Tuning a nanobody against a tannase/feruloyl esterase family protein

The starting design is a 114-residue nanobody that sits against its target with all three CDR loops in contact. The target is an alpha/beta hydrolase of the tannase/feruloyl esterase family from Burkholderiaceae, possibly just one domain of it.

Target sequence: LVSLSKTIGAMNPDLSRFIARGGKLITMQGLADEVISPNQTIAYYDRLVARYGQERVDDFMRLYMAPGFQHGNGVFIPSVDLLGALDRWVSHDVSPETLLATDIVPATNGRTRPLCRYPAFPRYVGKGNVNRASSFVCAMS

Starting nanobody: QVQLVESGGGLVQAEGSLRLSCLVSGDTFESAELGWYRQAPGKQREFVARIRFSVSIKYADSVRGRFTISKDNSKKTLYLQMGSLQPEDTAVYYCRLNLFEVYWGQGTQVTVSS

A model of the two together, with the target as the first chain:
Amino acid sequence: LVSLSKTIGAMNPDLSRFIARGGKLITMQGLADEVISPNQTIAYYDRLVARYGQERVDDFMRLYMAPGFQHGNGVFIPSVDLLGALDRWVSHDVSPETLLATDIVPATNGRTRPLCRYPAFPRYVGKGNVNRASSFVCAMS
Amino acid sequence: QVQLVESGGGLVQAEGSLRLSCLVSGDTFESAELGWYRQAPGKQREFVARIRFSVSIKYADSVRGRFTISKDNSKKTLYLQMGSLQPEDTAVYYCRLNLFEVYWGQGTQVTVSS
């Protein structure tokens, strides 16, 4: 069983049937999202961890926090190959760790950022072009 | 490019110990998910252990309590300390790095004799 999904509104953390069917879930949440709060998405993720343990959650769900995302009206509008990542996970057991986000806002000329697996975040390494993903590493806070 | 080089394999008696090392080139070591897999003769490659940021660690049930995964960010080296080795642990052991994509080492042979 394969799916891509937005964060479910945290009403029910019981995903036992989804997990039993081998479900995989990739969730992307905009950090500047005015409609769906990043805090609500993190709270739901934390409830899943509390219910199943971190080790088990890592086997079926990956959460990514995207810069500048405001339901497509923010400064950074990420394009990410989520279907490719999900396919590699389901078909080849290659779970997504870091994804590449490309900004589709024309004025940014295809700037990139690493899309880090929560709770890691992109940290500028102190040198290099701030508009290139290669100038960042995923780090823990 | 990312390259992974394993070492530390060899022949050891049952109940013995070995320490495997995996040297990783490039700047991706600290932020990558790192792991060990193994492949016994006639079997599929299987998961052994993985580590993420030195805090997210998982072991296969068959090695839990006997093996310890760790890493040294300054040396860009991933380790697998293997204790209480049994003949069933005989396999080629592979280092794996996952970040934007997966990279594998060439493998190192571990042979456990009775």
């Amino acid at each position: 069983l394969v799916s891509l999904s937005k964060t479910i509104g945290a009403m029910n953390p019981d995903l036992s049937r989804f997990i039993a069917r081998g479900g995989k879930l990739i969730t992307m949440q905009g950090l500047a999202d005015e409609v769906i709060s990043p805090n609500q998405t993190i709270a739901y993720y934390d409830r899943l961890v509390a219910r199943y343990g971190q080790e088990r959650v890592d086997d079926f769900m990956r959460l990514y926090m995207a810069p500048g995302f405001q339901h497509g009206n923010g400064v950074f509008i990420p394009s990410v190959d989520l279907l490719g990542a999900l396919d590699r996970w389901v078909s080849h057991d290659v779970s997504p760790e870091t994804l590449l986000a490309t900004d589709i806002v024309p004025a940014t000329n295809g700037r990139t950022r690493p899309l880090c697996r929560y709770p890691a975040f992109p940290r500028y390494v102190g040198k290099g072009n701030v508009n290139r993903a290669s100038s960042f590493v995923c780090a823990m806070s | 490019q990312v390259q992974l080089v394993e070492s530390g394999g060899g022949l050891v008696q049952a109940e013995g110990s070995l320490r495997l090392s995996c040297l990783v080139s490039g700047d991706t070591f600290e932020s990558a998910e790192l792991g060990w897999y193994r492949q016994a003769p006639g079997k599929q490659r299987e998961f052994v252990a993985r580590i993420r940021f030195s805090v997210s660690i998982k072991y296969a049930d068959s090695v839990r309590g006997r093996f310890t995964i760790s890493k040294d960010n300054s040396k860009k080296t991933l380790y697998l300390q293997m204790g209480s080795l049994q003949p069933e642990d005989t396999a080629v052991y592979y280092c794996r790095l996952n970040l934007f994509e997966v990279y594998w080492g060439q493998g190192t042979q571990v042979t456990v004799s009775s």

Residues are numbered sequentially along each chain, not by an antibody scheme. The nanobody's CDR1 and CDR2 meet the target's Glu97, Arg117 and a patch around Met140. CDR2 and the framework also pair with the target's helical Glu55 and Asp59, while CDR3 lies along its residues 94 to 100.

Every structure and outcome here comes from computation, with nothing measured at the bench. Each mutant is compared with the baseline, the best design up to that point.

Does Glu33Pro, in CDR1, undermine what the baseline does well? Yes, predicted binding falls sharply. Glu33 forms a salt bridge with the target's Arg117 and rests against its Glu97, despite their shared charge. The mutant has no reliable modelled pose, so any explanation is tentative, but proline both removes the polar side chain and constrains the backbone.

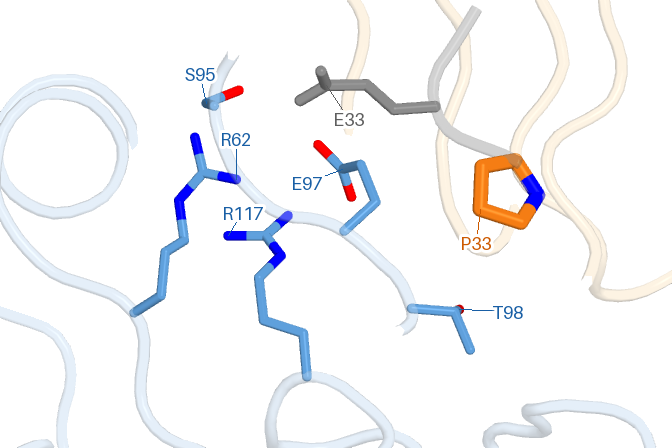
Glu33Pro near the target's Glu97 and Arg117, with the old side chain in gray, the new one in orange and target residues in blue. Dashes in these pictures mark polar contacts in a single prediction; the text goes by what most predictions agree on, which may be fewer bonds.

What is the net effect of Arg50Lys in CDR2? Essentially none is predicted, and the baseline stays. Lysine loses arginine's salt bridge to the target's Asp59 and remains near the like-charged Arg62. That bridge may matter little, perhaps because the nanobody's Lys58 also pairs with Asp59.

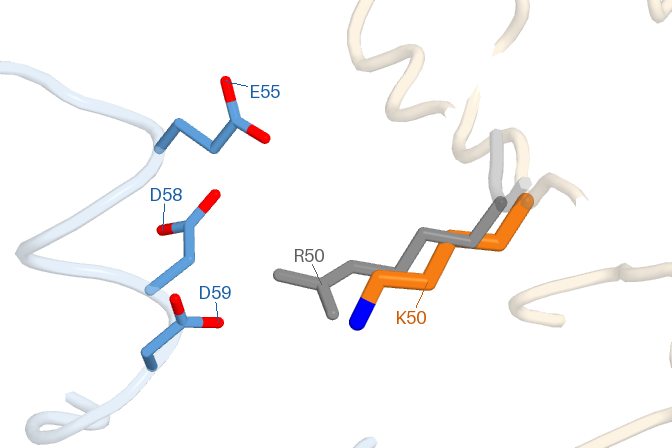
Arg50Lys beside the target's Glu55, Asp58 and Asp59.

Would we expect Leu99Ser, in CDR3, to bind less well than the baseline? No, better binding is predicted, and this mutant becomes the baseline. Leucine packs against the target's Thr98, and the two share a backbone hydrogen bond. Serine keeps only the hydrogen bond. The lost packing does not explain a gain, though a smaller side chain may let the loop settle more comfortably.

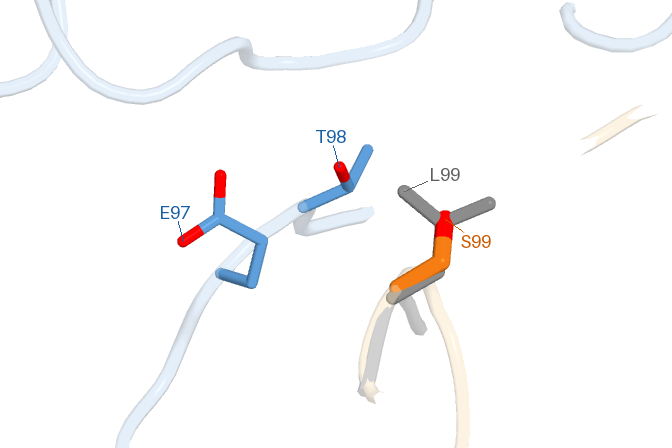
Leu99Ser next to the target's Glu97 and Thr98.

Does Phe100Met, one step along CDR3, leave binding unchanged? Yes, the prediction is about the same, so phenylalanine stays. Its ring lies against the target's Thr98, Leu99, Leu100 and Pro114, and methionine reaches all of these except Leu99. This largely hydrophobic surface seems to accept a flexible nonpolar chain in place of a ring.

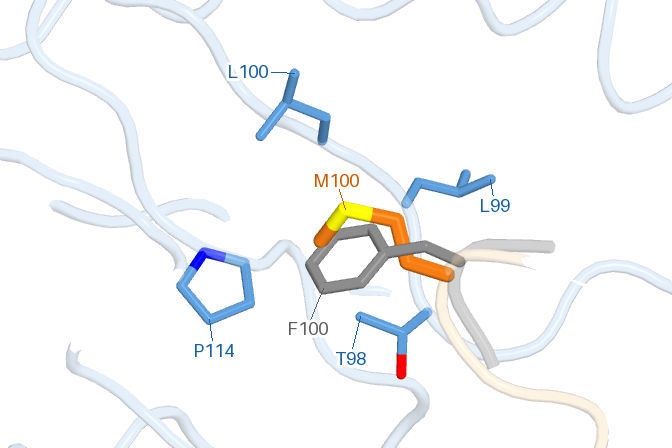
Phe100Met with the target's Thr98, Leu99, Leu100 and Pro114.

Is Ser99Val likely to improve, impair or maintain binding? It likely maintains it in the model, and serine is kept. Valine makes the same backbone hydrogen bond to the target's Thr98, while the nanobody's Phe53 picks up a contact with Cys138. Since serine and valine fare alike, their edge over leucine probably reflects size more than polarity.

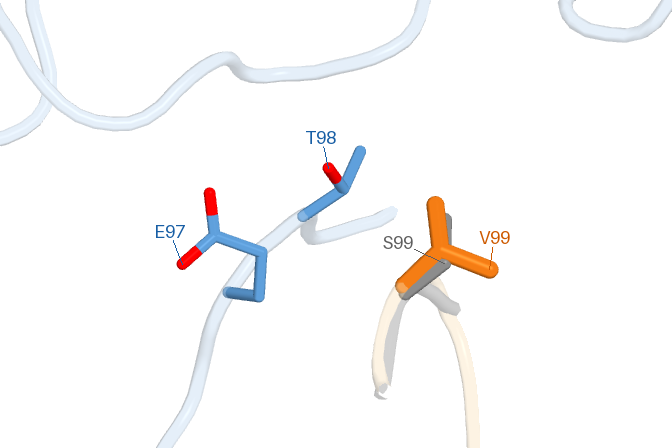
Ser99Val alongside the target's Glu97 and Thr98.

Is the Glu33Tyr mutant worse at binding than the baseline? Yes, it is predicted to be much worse. In the current baseline, Glu33 forms salt bridges with the target's Arg62 and Arg117 and a hydrogen bond with Ser95. Tyrosine keeps only the packing against Glu97. A bulky, neutral ring appears ill suited to this polar spot.

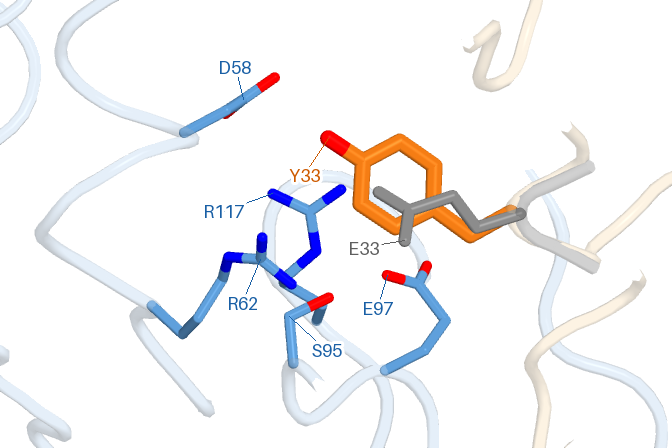
Glu33Tyr among the target's Arg62, Ser95, Glu97 and Arg117.

Does Phe53Trp, in CDR2, weaken the baseline's hold on the target? Yes, modelled binding drops. Phenylalanine touches the target's Ala120 and Met140, and tryptophan keeps both while adding Pro119. The contacts alone do not account for the loss, although the larger ring may fit less well.

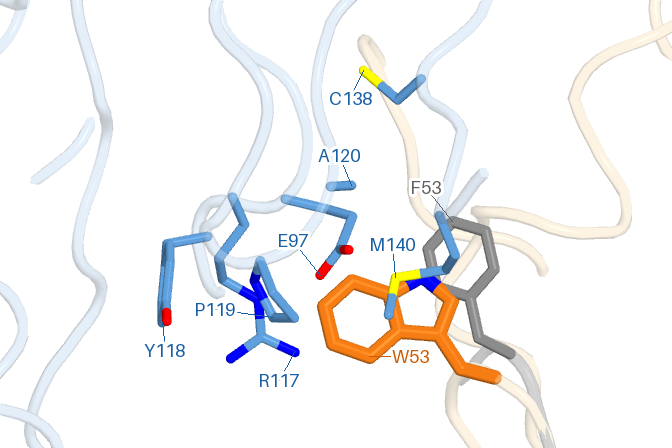
Phe53Trp near the target's Pro119, Ala120 and Met140.

What does Glu33Arg do to binding overall? It brings a large predicted loss, and the model cannot place the nanobody with confidence. Reversing the charge puts a cation where glutamate pairs with the target's Arg62 and Arg117, so repulsion is plausible. But neutral proline and tyrosine also fare badly, which suggests that glutamate's shape and hydrogen bonding matter too.

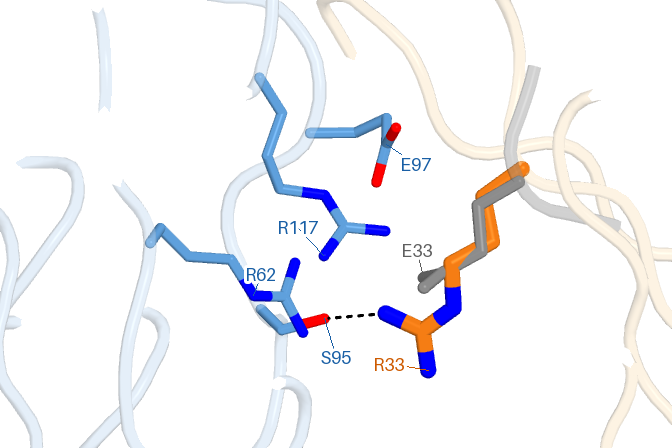
Glu33Arg with the target's Arg62, Ser95, Glu97 and Arg117.

Should we anticipate weaker binding from Asn98Ser in CDR3? Yes, weaker binding is expected. Asparagine hydrogen bonds to the backbone of the target's Ser95 and packs against Glu97, whereas serine only grazes them. Elsewhere, the nanobody's Glu33 loses its bridge to Arg62, and Lys58 stops packing against Asp59. Serine is polar, but probably too short to do asparagine's job.

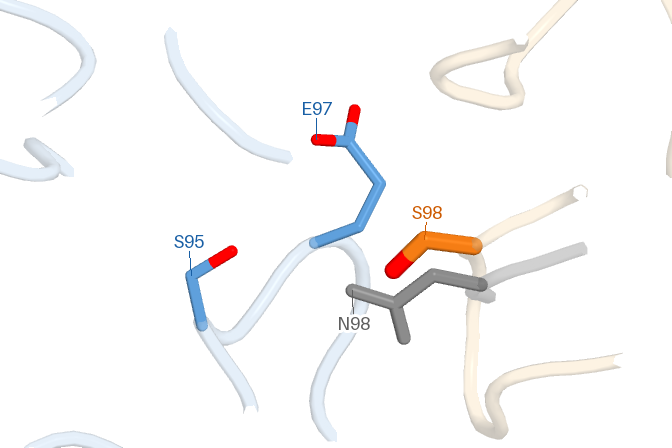
Asn98Ser beside the target's Ser95 and Glu97.

Does binding stay the same with Arg52Thr in CDR2? No, the computed binding goes down steeply. Arg52 packs against the target's Glu97 and Arg117, forming a salt bridge with the first and a hydrogen bond to the backbone of the second, despite their like charges. Threonine merely brushes Asp58 and Arg117. The bridges from the nanobody's Glu33 to Arg117 and from its Arg64 to Glu55 also disappear. A short side chain seems unable to fill this space.

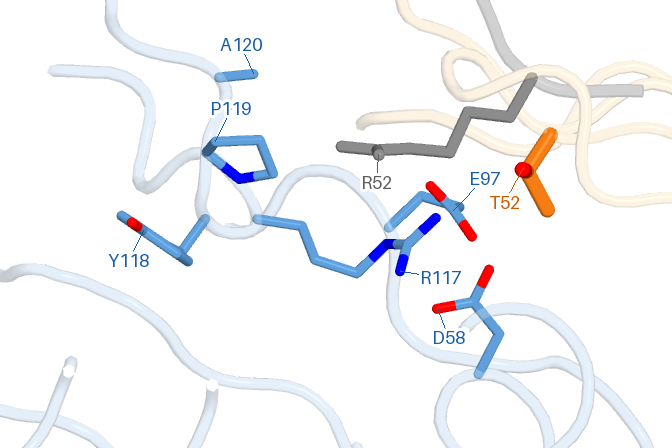
Arg52Thr near the target's Asp58, Glu97 and Arg117.

Will Asn98Ala help binding, hurt it or hold it steady? It is predicted to hurt a great deal. The hydrogen bond to the target's Ser95 backbone is gone, and alanine scarcely reaches Glu97. Together with the serine result, this suggests that the position needs both the reach and the polar tip of asparagine's amide.

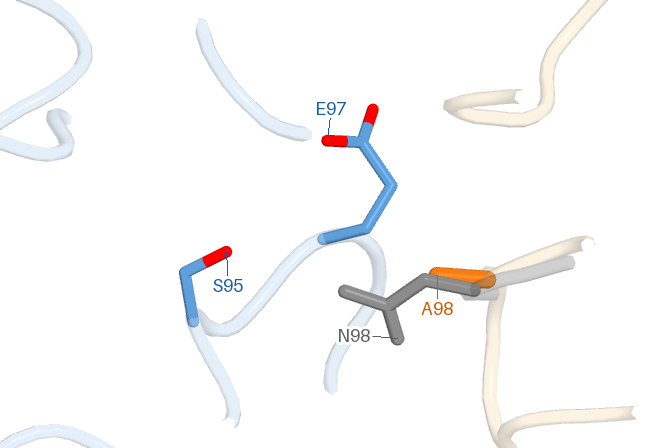
Asn98Ala next to the target's Ser95 and Glu97.

Is Ser31Ile, in CDR1, a poorer binder than the baseline? Yes, far poorer by prediction, with no trustworthy pose to inspect. Serine sits against the target's Cys138. There may be too little room for a branched hydrophobic side chain, but that remains a guess.

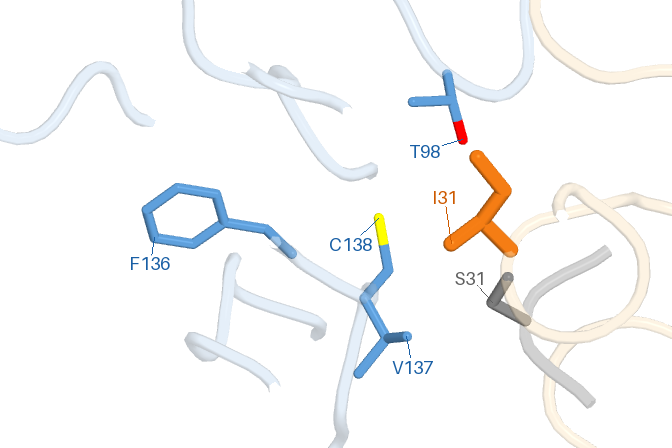
Ser31Ile by the target's Phe136, Val137 and Cys138.

Does Phe100Tyr undercut what the baseline already does well? No, it builds on it in the prediction, and the new baseline carries both Ser99 and Tyr100. Tyrosine still covers the target's Thr98, Leu99 and Leu100 but leaves Pro114. No new hydrogen bond appears, so the contacts leave the gain unexplained. The hydroxyl might simply suit a partly exposed edge of the patch.

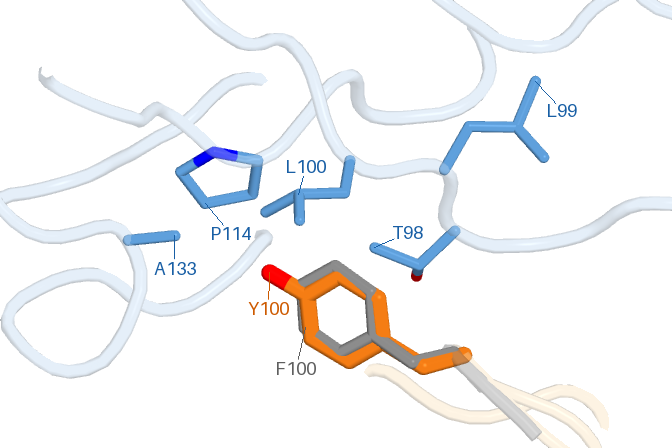
Phe100Tyr with the target's Thr98, Leu99, Leu100 and Pro114.

Where does Arg52Trp leave binding on balance? With a predicted net gain, so Trp52 joins the baseline. Arginine's salt bridge to the target's Glu97 and hydrogen bond to the Arg117 backbone give way to broad packing against Arg117, Pro119, Ala120 and Met140. The nanobody's Ser56 gains a hydrogen bond to Arg117, its Asn98 gains packing against Glu97, and its Val102 against Val94. Its Arg50 no longer sits close to Arg62, while Glu33 loses both salt bridges.

Covering this surface with a large ring, and removing a positive charge beside Arg117, apparently outweighs the lost ion pairs. Set beside the threonine result, this suggests that position 52 needs bulk and reach more than charge.

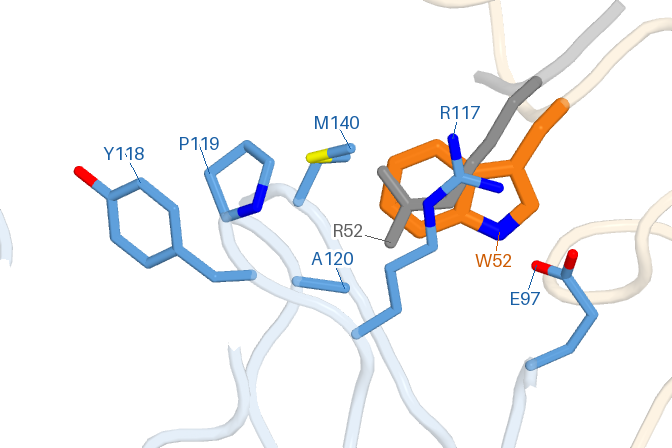
Arg52Trp against the target's Arg117, Pro119, Ala120 and Met140.

Would one expect Phe53Leu to bind less well than the baseline? Yes, the model gives weaker binding, and phenylalanine stays. It now packs against the target's Ala139 and Met140, whereas leucine touches only Met140. The neighboring Trp52 also loses Met140, and the nanobody's Ser56 loses its hydrogen bond to Arg117. With tryptophan unfavorable too, phenylalanine seems the best size and shape of the three.

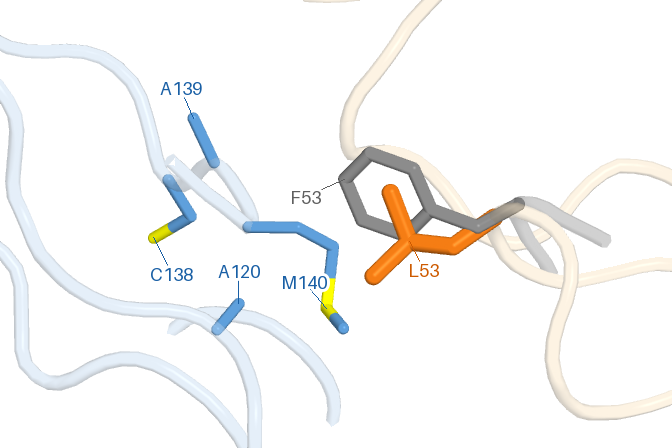
Phe53Leu beside the target's Ala139 and Met140.

The best design overall carries Arg52Trp, Leu99Ser and Phe100Tyr. It has a confidently modelled interface and is predicted to bind far better than the starting nanobody.

Final nanobody: QVQLVESGGGLVQAEGSLRLSCLVSGDTFESAELGWYRQAPGKQREFVARIWFSVSIKYADSVRGRFTISKDNSKKTLYLQMGSLQPEDTAVYYCRLNSYEVYWGQGTQVTVSS

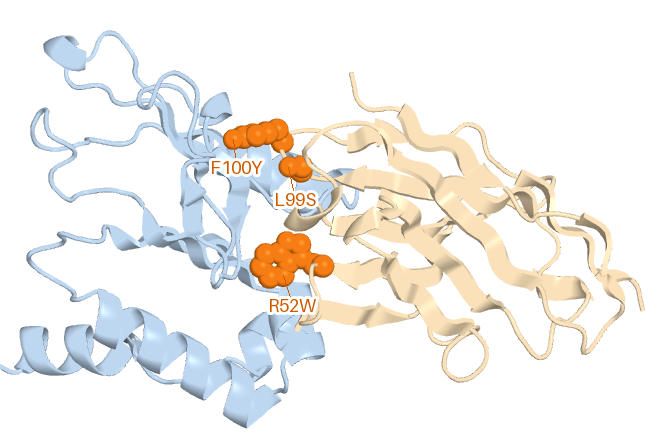
The final complex, with the target in pale blue, the nanobody in pale orange and the side chains that differ from the start as orange spheres.

So what does this target want from a binder? The predictions favor aromatic cover on two patches. The nanobody's Trp52 and Phe53 together span the target's Arg117, Pro119, Ala120, Ala139 and Met140, while its Tyr100 lies over Thr98, Leu99 and Leu100. They also favor asparagine at nanobody position 98, bonded to the target's Ser95 backbone, serine at 31 and a smaller residue such as serine or valine at 99. Glutamate is preferred at 33, although its salt bridges are absent from the final model and so may not be the whole reason.

The nanobody's Arg50, Lys58 and Arg64 pair with the target's acidic helix, though lysine is tolerated at 50 and the other two are untested. The changes to avoid, by these predictions, are shortening the side chain at 52 or 98, putting proline, tyrosine or arginine at 33, putting isoleucine at 31, and trading Phe53 for leucine or tryptophan.